Engineer: The target is a bacterial molybdopterin synthase sulfur carrier subunit, and the binder is a nanobody.

Target sequence: MKVQLRYFASIREALGTGSEALDTQARTLAELRAELVARGGAYAEALAPGNSVRVALNQTMSDETAVLSEGAEVGFFPPVTGG

Starting nanobody: QVQLQESGGGLVQPGGSLRLSCAASGFTGYDLVDSWVRQAPGEGREWVSSIVVSTGTTYYADSVKGRFTIARDNVKNTLYLLMDSLKSDDTAVYYCAKLDLDYSEGISRMYWGQGTQVTVSS

Predicted structure:
């Protein structure tokens, strides 16, 4: 399935890009994030789950069990400061 | 209780080979990605290799491509790193890491082993 990835703020800066179109076999947000983390390097450092990175599916903040659909837009946001 | 235990490290000559193992127990979630990460003395951690559990897709750092192979035994839930053509700059503590989805919390967690020493020296 094809998805559109969006990377915001410090994640965008760490990866050197704000967006990516990806053809993936991932079925959930968790599988998608894991596929990106598996790339290693900046992706692993920026998107590792212990860093409180937040994920949105189609502009709605979602937990990682959320199911992907064809053409889904997935946004990755750094943790909220002051929390 | 989740536990990861690496083994298979040791002293080897340049050009030699080793096979590292990482035994996993206590996982009740959905297994996503297994990785090897190494840390040389006085340096930060360096990612080495990953495997996406659902697809079998593998990734390697440029410094180890063509020399190292990551593999899983899904029946034993064991992760391997086959290291060939070892060089002195491969000397490090090697850690396995496992990314697992906790369905009850709806979040992924990264679990780490305690590490196994690999020393490449003549």
């Amino acid at each position: 399935m094809k998805v559109q990835l969006r990377y915001f703020a410090s994640i965008r800066e760490a990866l050197g890009t704000g967006s990516e179109a990806l053809d993936t076999q991932a079925r959930t947000l968790a599988e998608l994030r894991a596929e990106l983390v598996a790339r290693g390097g900046a992706y692993a450092e920026a998107l590792a789950p212990g860093n409180s990175v937040r994920v949105a599916l189609n502009q709605t903040m979602s937990d990682e069990t959320a199911v992907l659909s064809e053409g889904a837009e997935v946004g990755f946001f750094p943790p909220v400061t002051g929390g | 209780q989740v536990q990861l235990q690496e083994s298979g490290g040791g002293l080897v000559q340049p050009g030699g080979s080793l096979r590292l193992s990482c035994a996993a127990s206590g996982f009740t979630g959905y297994d996503l990605v297994d990785s090897w990460v190494r840390q040389a003395p006085g340096e930060g951690r360096e990612w080495v290799s990953s495997i996406v559990v659902s697809t079998g897709t593998t990734y390697y750092a440029d410094s180890v491509k063509g020399r190292f192979t990551i593999a899983r035994d899904n029946v034993k839930n064991t992760l391997y790193l086959l290291m060939d053509s070892l060089k002195s700059d491969d000397t490090a503590v090697y850690y396995c890491a496992k990314l697992d989805l906790d369905y009850s919390e709806g979040i992924s967690r990264m679990y780490w082993g305690q590490g196994t020493q690999v020393t490449v020296s003549s």

How does it sit?

Analyst: Every structure and effect on binding here is computed, not measured. Numbering runs sequentially along each chain, with no antibody scheme, and mutations are always the binder's.

The nanobody lies across a target helix. In CDR1, Y30 hydrogen-bonds to target E31, while L32 and V33 together cover target A30, E31, A34 and A38. Framework W47 and CDR2's S50 and Y59 gather around target A38 to G40. In CDR3, L99 and L101 add nonpolar contacts, and G106 and S108 hydrogen-bond to E64 in a target loop.

Engineer: What happens with Y103T and S108Y in CDR3?

Analyst: Predicted affinity falls. Y103 only grazes target T65, but S108 bonds to target E64, and the variant has no reliable placement. A bulky ring may not fit where serine does, though the two mutations aren't separated.

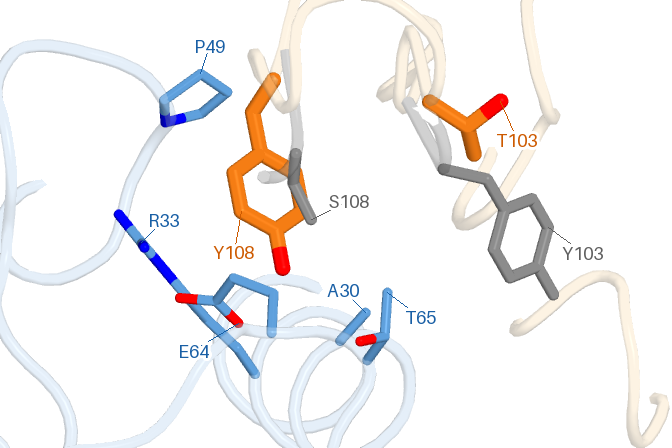
S108Y and Y103T, with old side chains gray, new ones orange, and target residues including E64 and T65 blue. Only one of the repeated predictions is pictured each time, with dashes for its possible hydrogen bonds; the text follows the consensus of the predictions, so the two can differ.

Engineer: And T55L with Y59D in CDR2?

Analyst: The pair is predicted to diminish binding. T55 rests on target Q25, and Y59 on target A38 and R39; once they change, the pose is uncertain. Aspartate plausibly cannot replace the ring's broad packing surface.

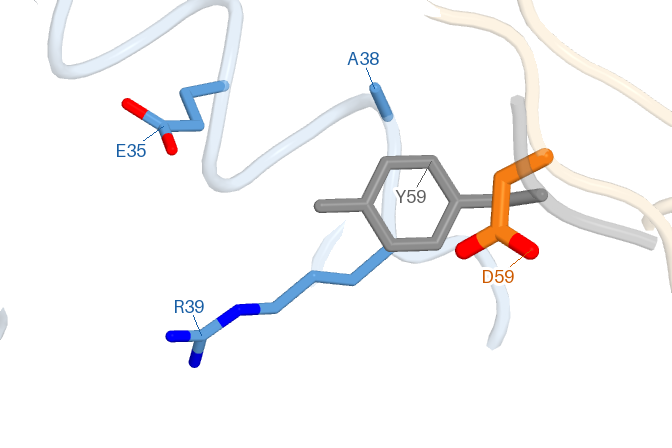
Y59D beside target E35, A38 and R39.

Engineer: What about S108H alone?

Analyst: It is expected to hurt. No dependable pose emerges, and this time position 108 alone is responsible. Histidine can hydrogen-bond, but probably not to target E64 with serine's compact geometry.

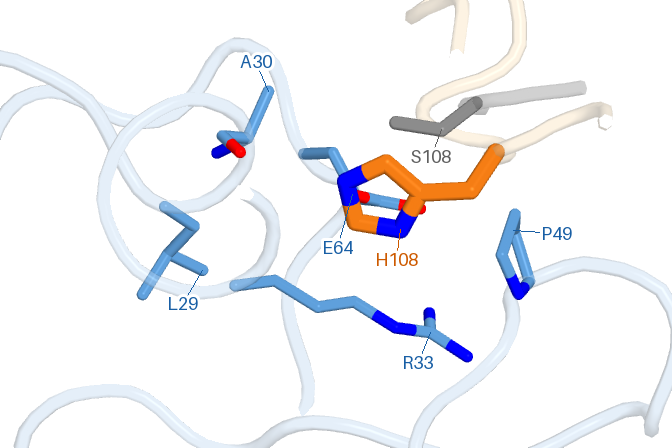
S108H laid onto the earlier pose, near target R33, P49 and E64.

Engineer: How does L99I in CDR3 fare?

Analyst: Predicted affinity rises, making this the incumbent, the design that further mutations build on. Leucine touches target A34 and P49; isoleucine touches V37 and P49, and binder M110 now reaches that proline too. Branching nearer the backbone seems to suit this nonpolar patch.

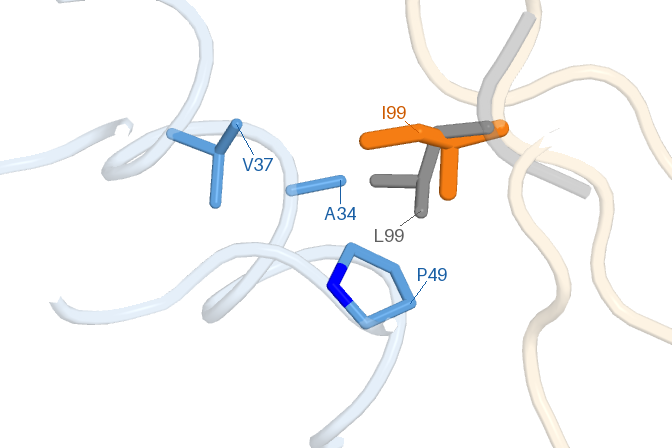
L99I with target A34, V37 and P49.

Engineer: Suppose the next step combines I99L, Y103P and G106A.

Analyst: That is inferior by the score. Residue 99 trades target V37 and P49 for A34, and binder M110 leaves P49. Proline 103 makes no lasting contact, while alanine 106 leans on target D63 in place of glycine's backbone bond to E64. Either the packing or the bond could explain the cost.

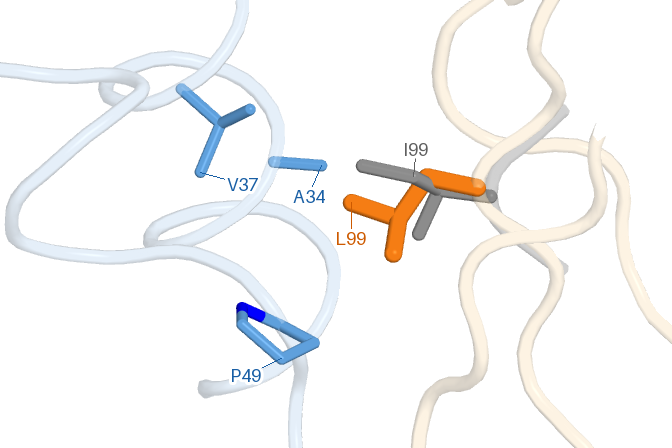
I99L with target A34, V37 and P49.

Engineer: What does Y30I do in CDR1?

Analyst: Predicted affinity is about level, so the incumbent stays. Its tyrosine bonds to target R27 and lies against E31, whereas isoleucine holds neither. Those contacts appear dispensable.

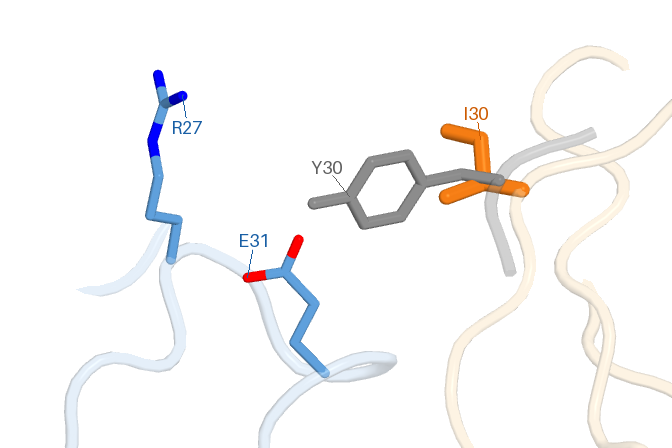
Y30I near target R27 and E31.

Engineer: And L32Y, V52W and Y103T, one in each CDR?

Analyst: The variant is predicted to bind more weakly. Residue 32 loses target A30, E31 and A34, and residue 103 its faint touch on T65. In a different pose, tryptophan 52 bonds to the backbone of target R39 and meets Y43, where valine only skimmed A38. The larger rings may force this rearrangement.

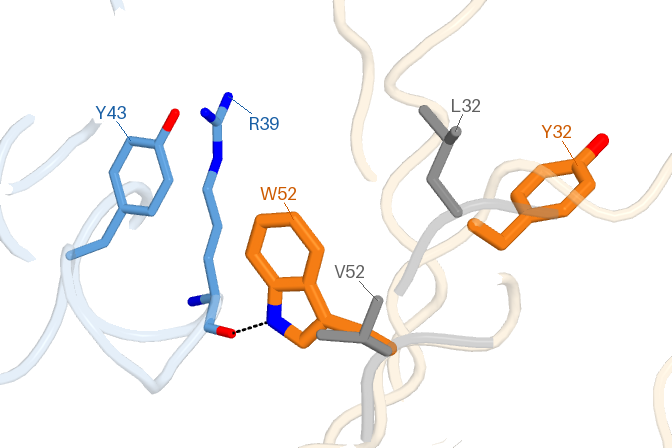
L32Y and V52W, the old binder laid onto the new pose, with target R39 and Y43.

Engineer: What about I107Y in CDR3?

Analyst: It is essentially neutral by the score and isn't kept. Either side chain merely brushes target E64, so the ring apparently has little to engage.

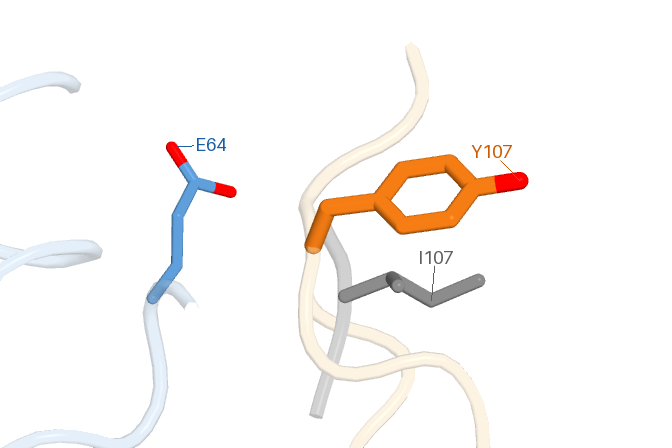
I107Y beside target E64.

Engineer: How about Y30I, V33S and S108Q together?

Analyst: Predicted affinity falls sharply. The incumbent has V33 on target A34 and A38, and S108 against target P49 while bonding to E64; the variant cannot be placed with confidence. Y30I alone is neutral, which casts suspicion on the other two.

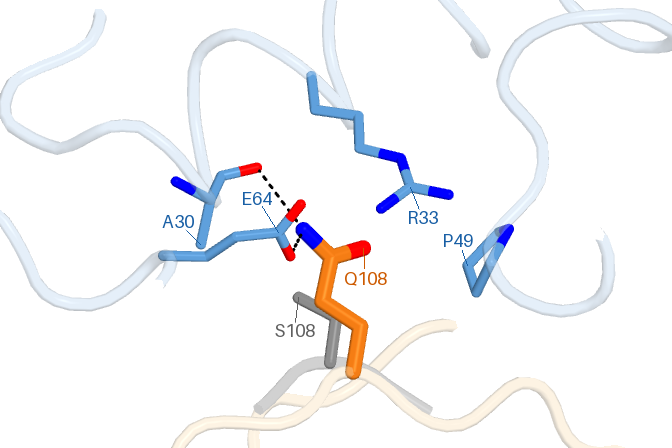
S108Q among target A30, R33, P49 and E64.

Engineer: And Y30K, L101I and S108K?

Analyst: They are expected to hurt. With no trustworthy pose, the fate of L101's contact with target A30 is unknown. Lysines might seem to complement target E31 and E64, but opposite charge is apparently not enough.

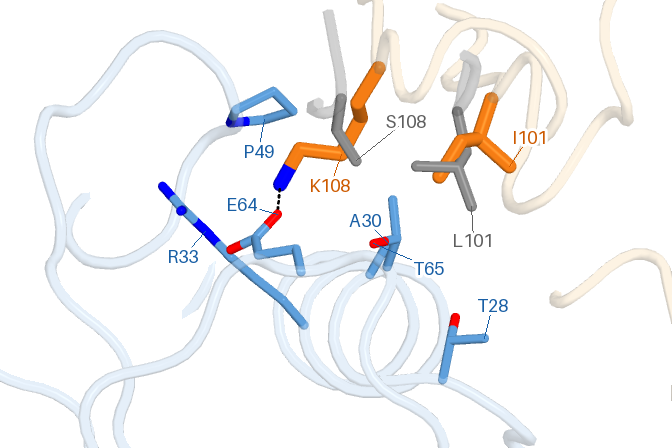
S108K and L101I with target residues including A30, P49 and E64.

Engineer: What comes of V52I with I107R?

Analyst: This is predicted to bind far more tightly and becomes the incumbent. In CDR2, valine scarcely reaches target A38, while isoleucine, one carbon larger, settles against E35 and A38. Residue 107 still only brushes target E64. Better filling at 52 is the visible explanation, but arginine's charge could contribute, and neither mutation is isolated.

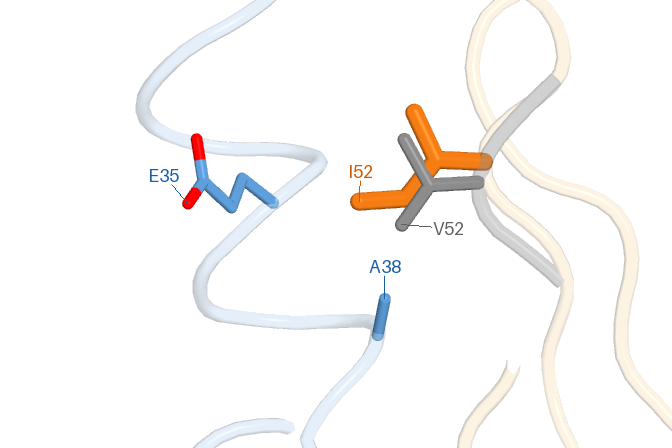
V52I with target E35 and A38.

Engineer: Then V33Y, S50N and I99V?

Analyst: The set is predicted to diminish binding greatly. Tyrosine 33 keeps target A34 but swaps A38 for V37, which the shorter valine 99 gives up. Asparagine 50 preserves serine's contacts with target A38. Binder L32 loses target A34, binder I52 loses E35, and binder W47 moves from R39 to A44. Redistributing bulk seems to unsettle the fit along the helix.

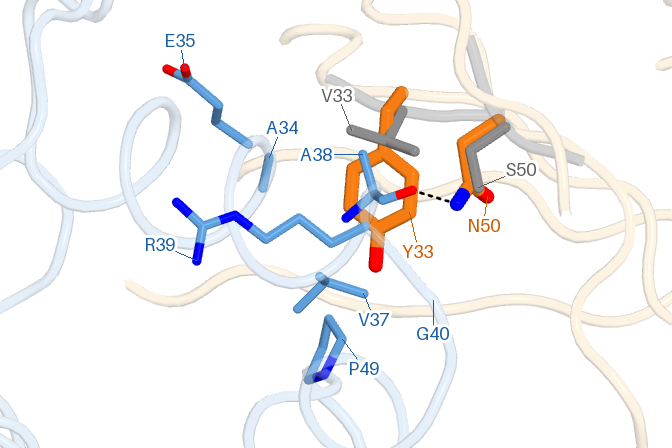
V33Y and S50N with target residues including A34, V37 and A38.

Engineer: What about Y30D, G106H and M110F?

Analyst: That design is far inferior by the score. Histidine 106 keeps the backbone bond to target E64 and adds contacts with D63 and T65, and phenylalanine 110 stays on target P49. However, residue 30 loses target R27 and E31, and binder L32 also lets go of E31. Aspartate may be repelled by that glutamate, but the contacts don't fully explain so large a drop.

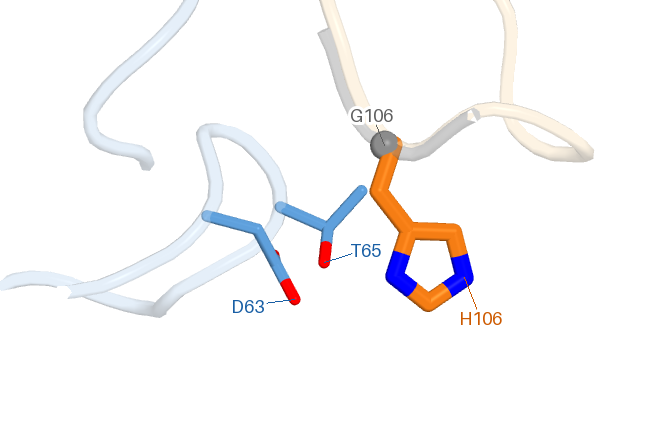
G106H with target D63 and T65.

Engineer: And a step with L32I, S50F and S108R?

Analyst: Predicted affinity falls steeply, and no convincing pose remains. L32 normally covers target A30, E31 and A34, while the serines bond to target A38's backbone and to E64. Large replacements probably crowd both close approaches.

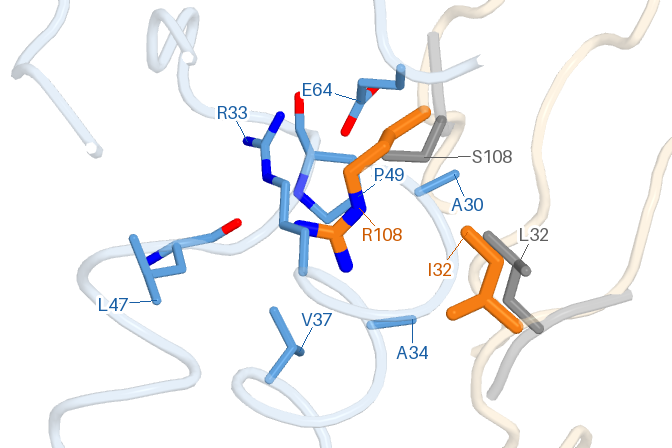
S108R and L32I laid onto the earlier pose, with target residues including A30, A34 and E64.

Engineer: How do V33H, S50F and I52Y fare?

Analyst: They are expected to hurt badly. All three original residues touch target A38, and the variant's placement is unresolved. Three rings likely need more room than this closely packed spot offers.

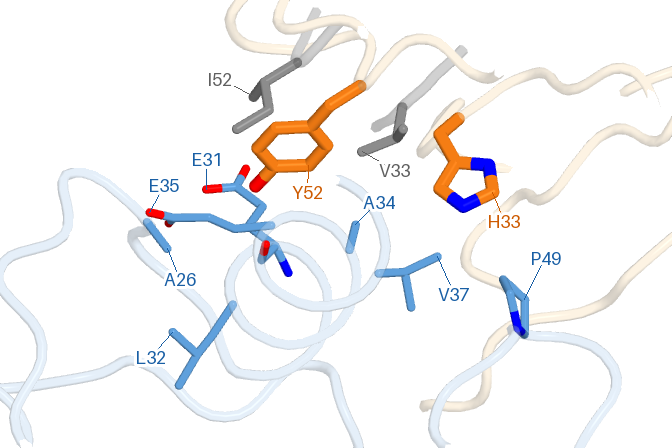
I52Y and V33H with target residues including A34, E35 and V37.

Engineer: What of L32G with S50T?

Analyst: Predicted binding hardly changes, and the incumbent stands. Glycine loses leucine's helix contacts, and threonine gives up target A38, only grazing A34. As the pose shifts, binder V33 loses its packing, while binder W47 leaves target R39 for V37, A38 and P49. The tryptophan may compensate.

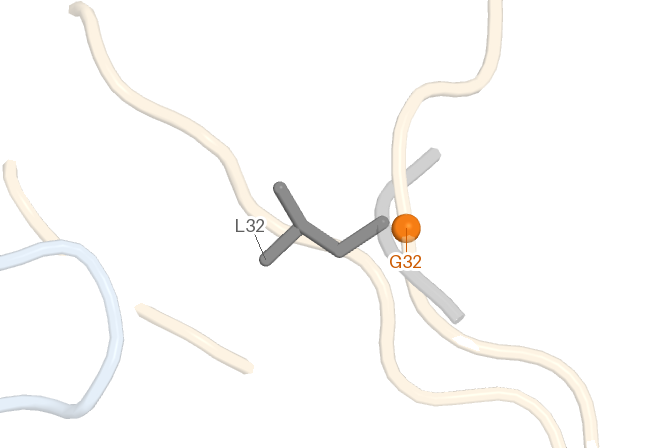
L32G, the old binder laid onto the new pose, with no target residue close enough to draw.

Engineer: And Y30I, V33S and R107E?

Analyst: Together they are predicted to boost binding, giving a new incumbent. The mutated sites don't show why: residue 30 loses target R27 and E31, serine 33 only skims A34, and residue 107 remains marginal at E64. Binder S50 also loses its hydrogen bond. The gains lie in the framework, where R45 forms a salt bridge with target E45 and W47 exchanges target R39 for V37 and A44. Smaller CDR1 side chains may let the framework settle closer. Y30I and V33S also accompanied S108Q, which points to glutamine as the problem there, although the backgrounds differ.

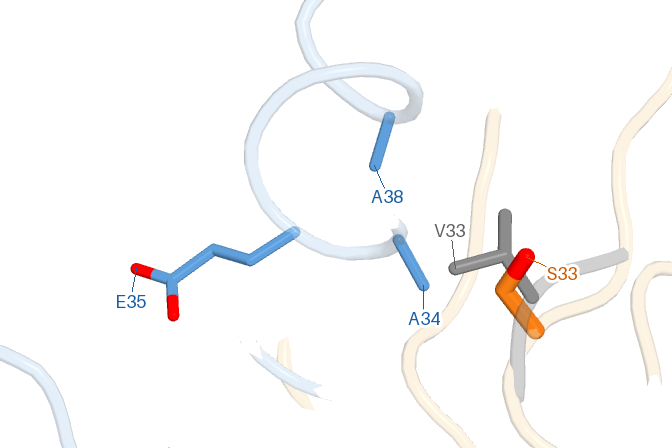
V33S beside target A34, E35 and A38.

Engineer: What does S108M do?

Analyst: It is predicted to bind far more weakly. The pose shifts, with methionine lying against target A9, F77, P78 and V80 instead of P49 and E64. Binder G106 loses its backbone bond to E64 too. The new nonpolar contacts apparently cannot repay those hydrogen bonds.

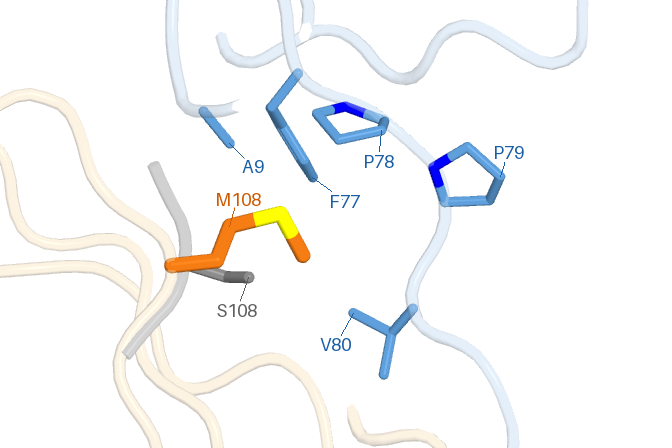
S108M, the old binder laid onto the new pose, with target residues including A9, F77, P78 and V80.

Engineer: Which design is best overall?

Analyst: The one carrying Y30I, V33S, V52I, L99I and I107E relative to the start. It is far superior to the start by the score, and its predicted interface is confident.

Final sequence: QVQLQESGGGLVQPGGSLRLSCAASGFTGIDLSDSWVRQAPGEGREWVSSIIVSTGTTYYADSVKGRFTIARDNVKNTLYLLMDSLKSDDTAVYYCAKIDLDYSEGESRMYWGQGTQVTVSS

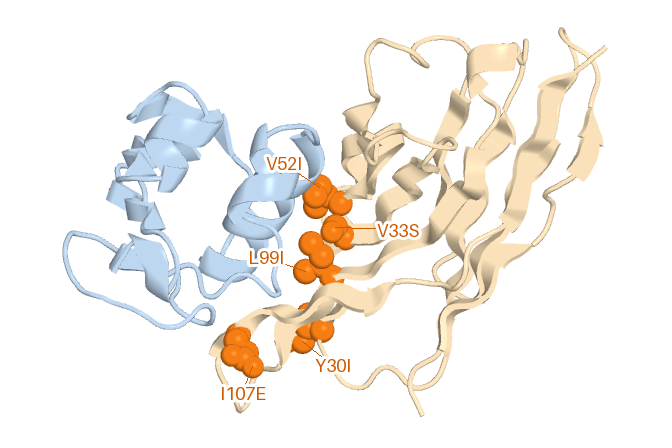
The whole final complex, target pale blue and binder pale orange, with side chains that differ from the start as orange spheres.

Engineer: So what does this target want from a binder?

Analyst: The predictions favor moderately sized nonpolar side chains along its alanine-rich helix: binder L32 and L101 around target A30, I52 on A38, and I99 between V37 and P49, with M110 also on that proline. Binder S50 stays small beside target A38, aromatic W47 and Y59 cover the helix's end, and binder R45 pairs with target E45.

At target E64, they favor binder G106 for its backbone bond and especially the small, polar S108, since every variant replacing that serine ranks lower. Binder positions 30 and 107 are more tolerant. The predictions argue against larger residues at 108 and against rings at 32, 33, 50 or 52, though those rings appear only in combinations. Added contacts seem worth little when they disturb the fit on the helix or the bonds to target E64.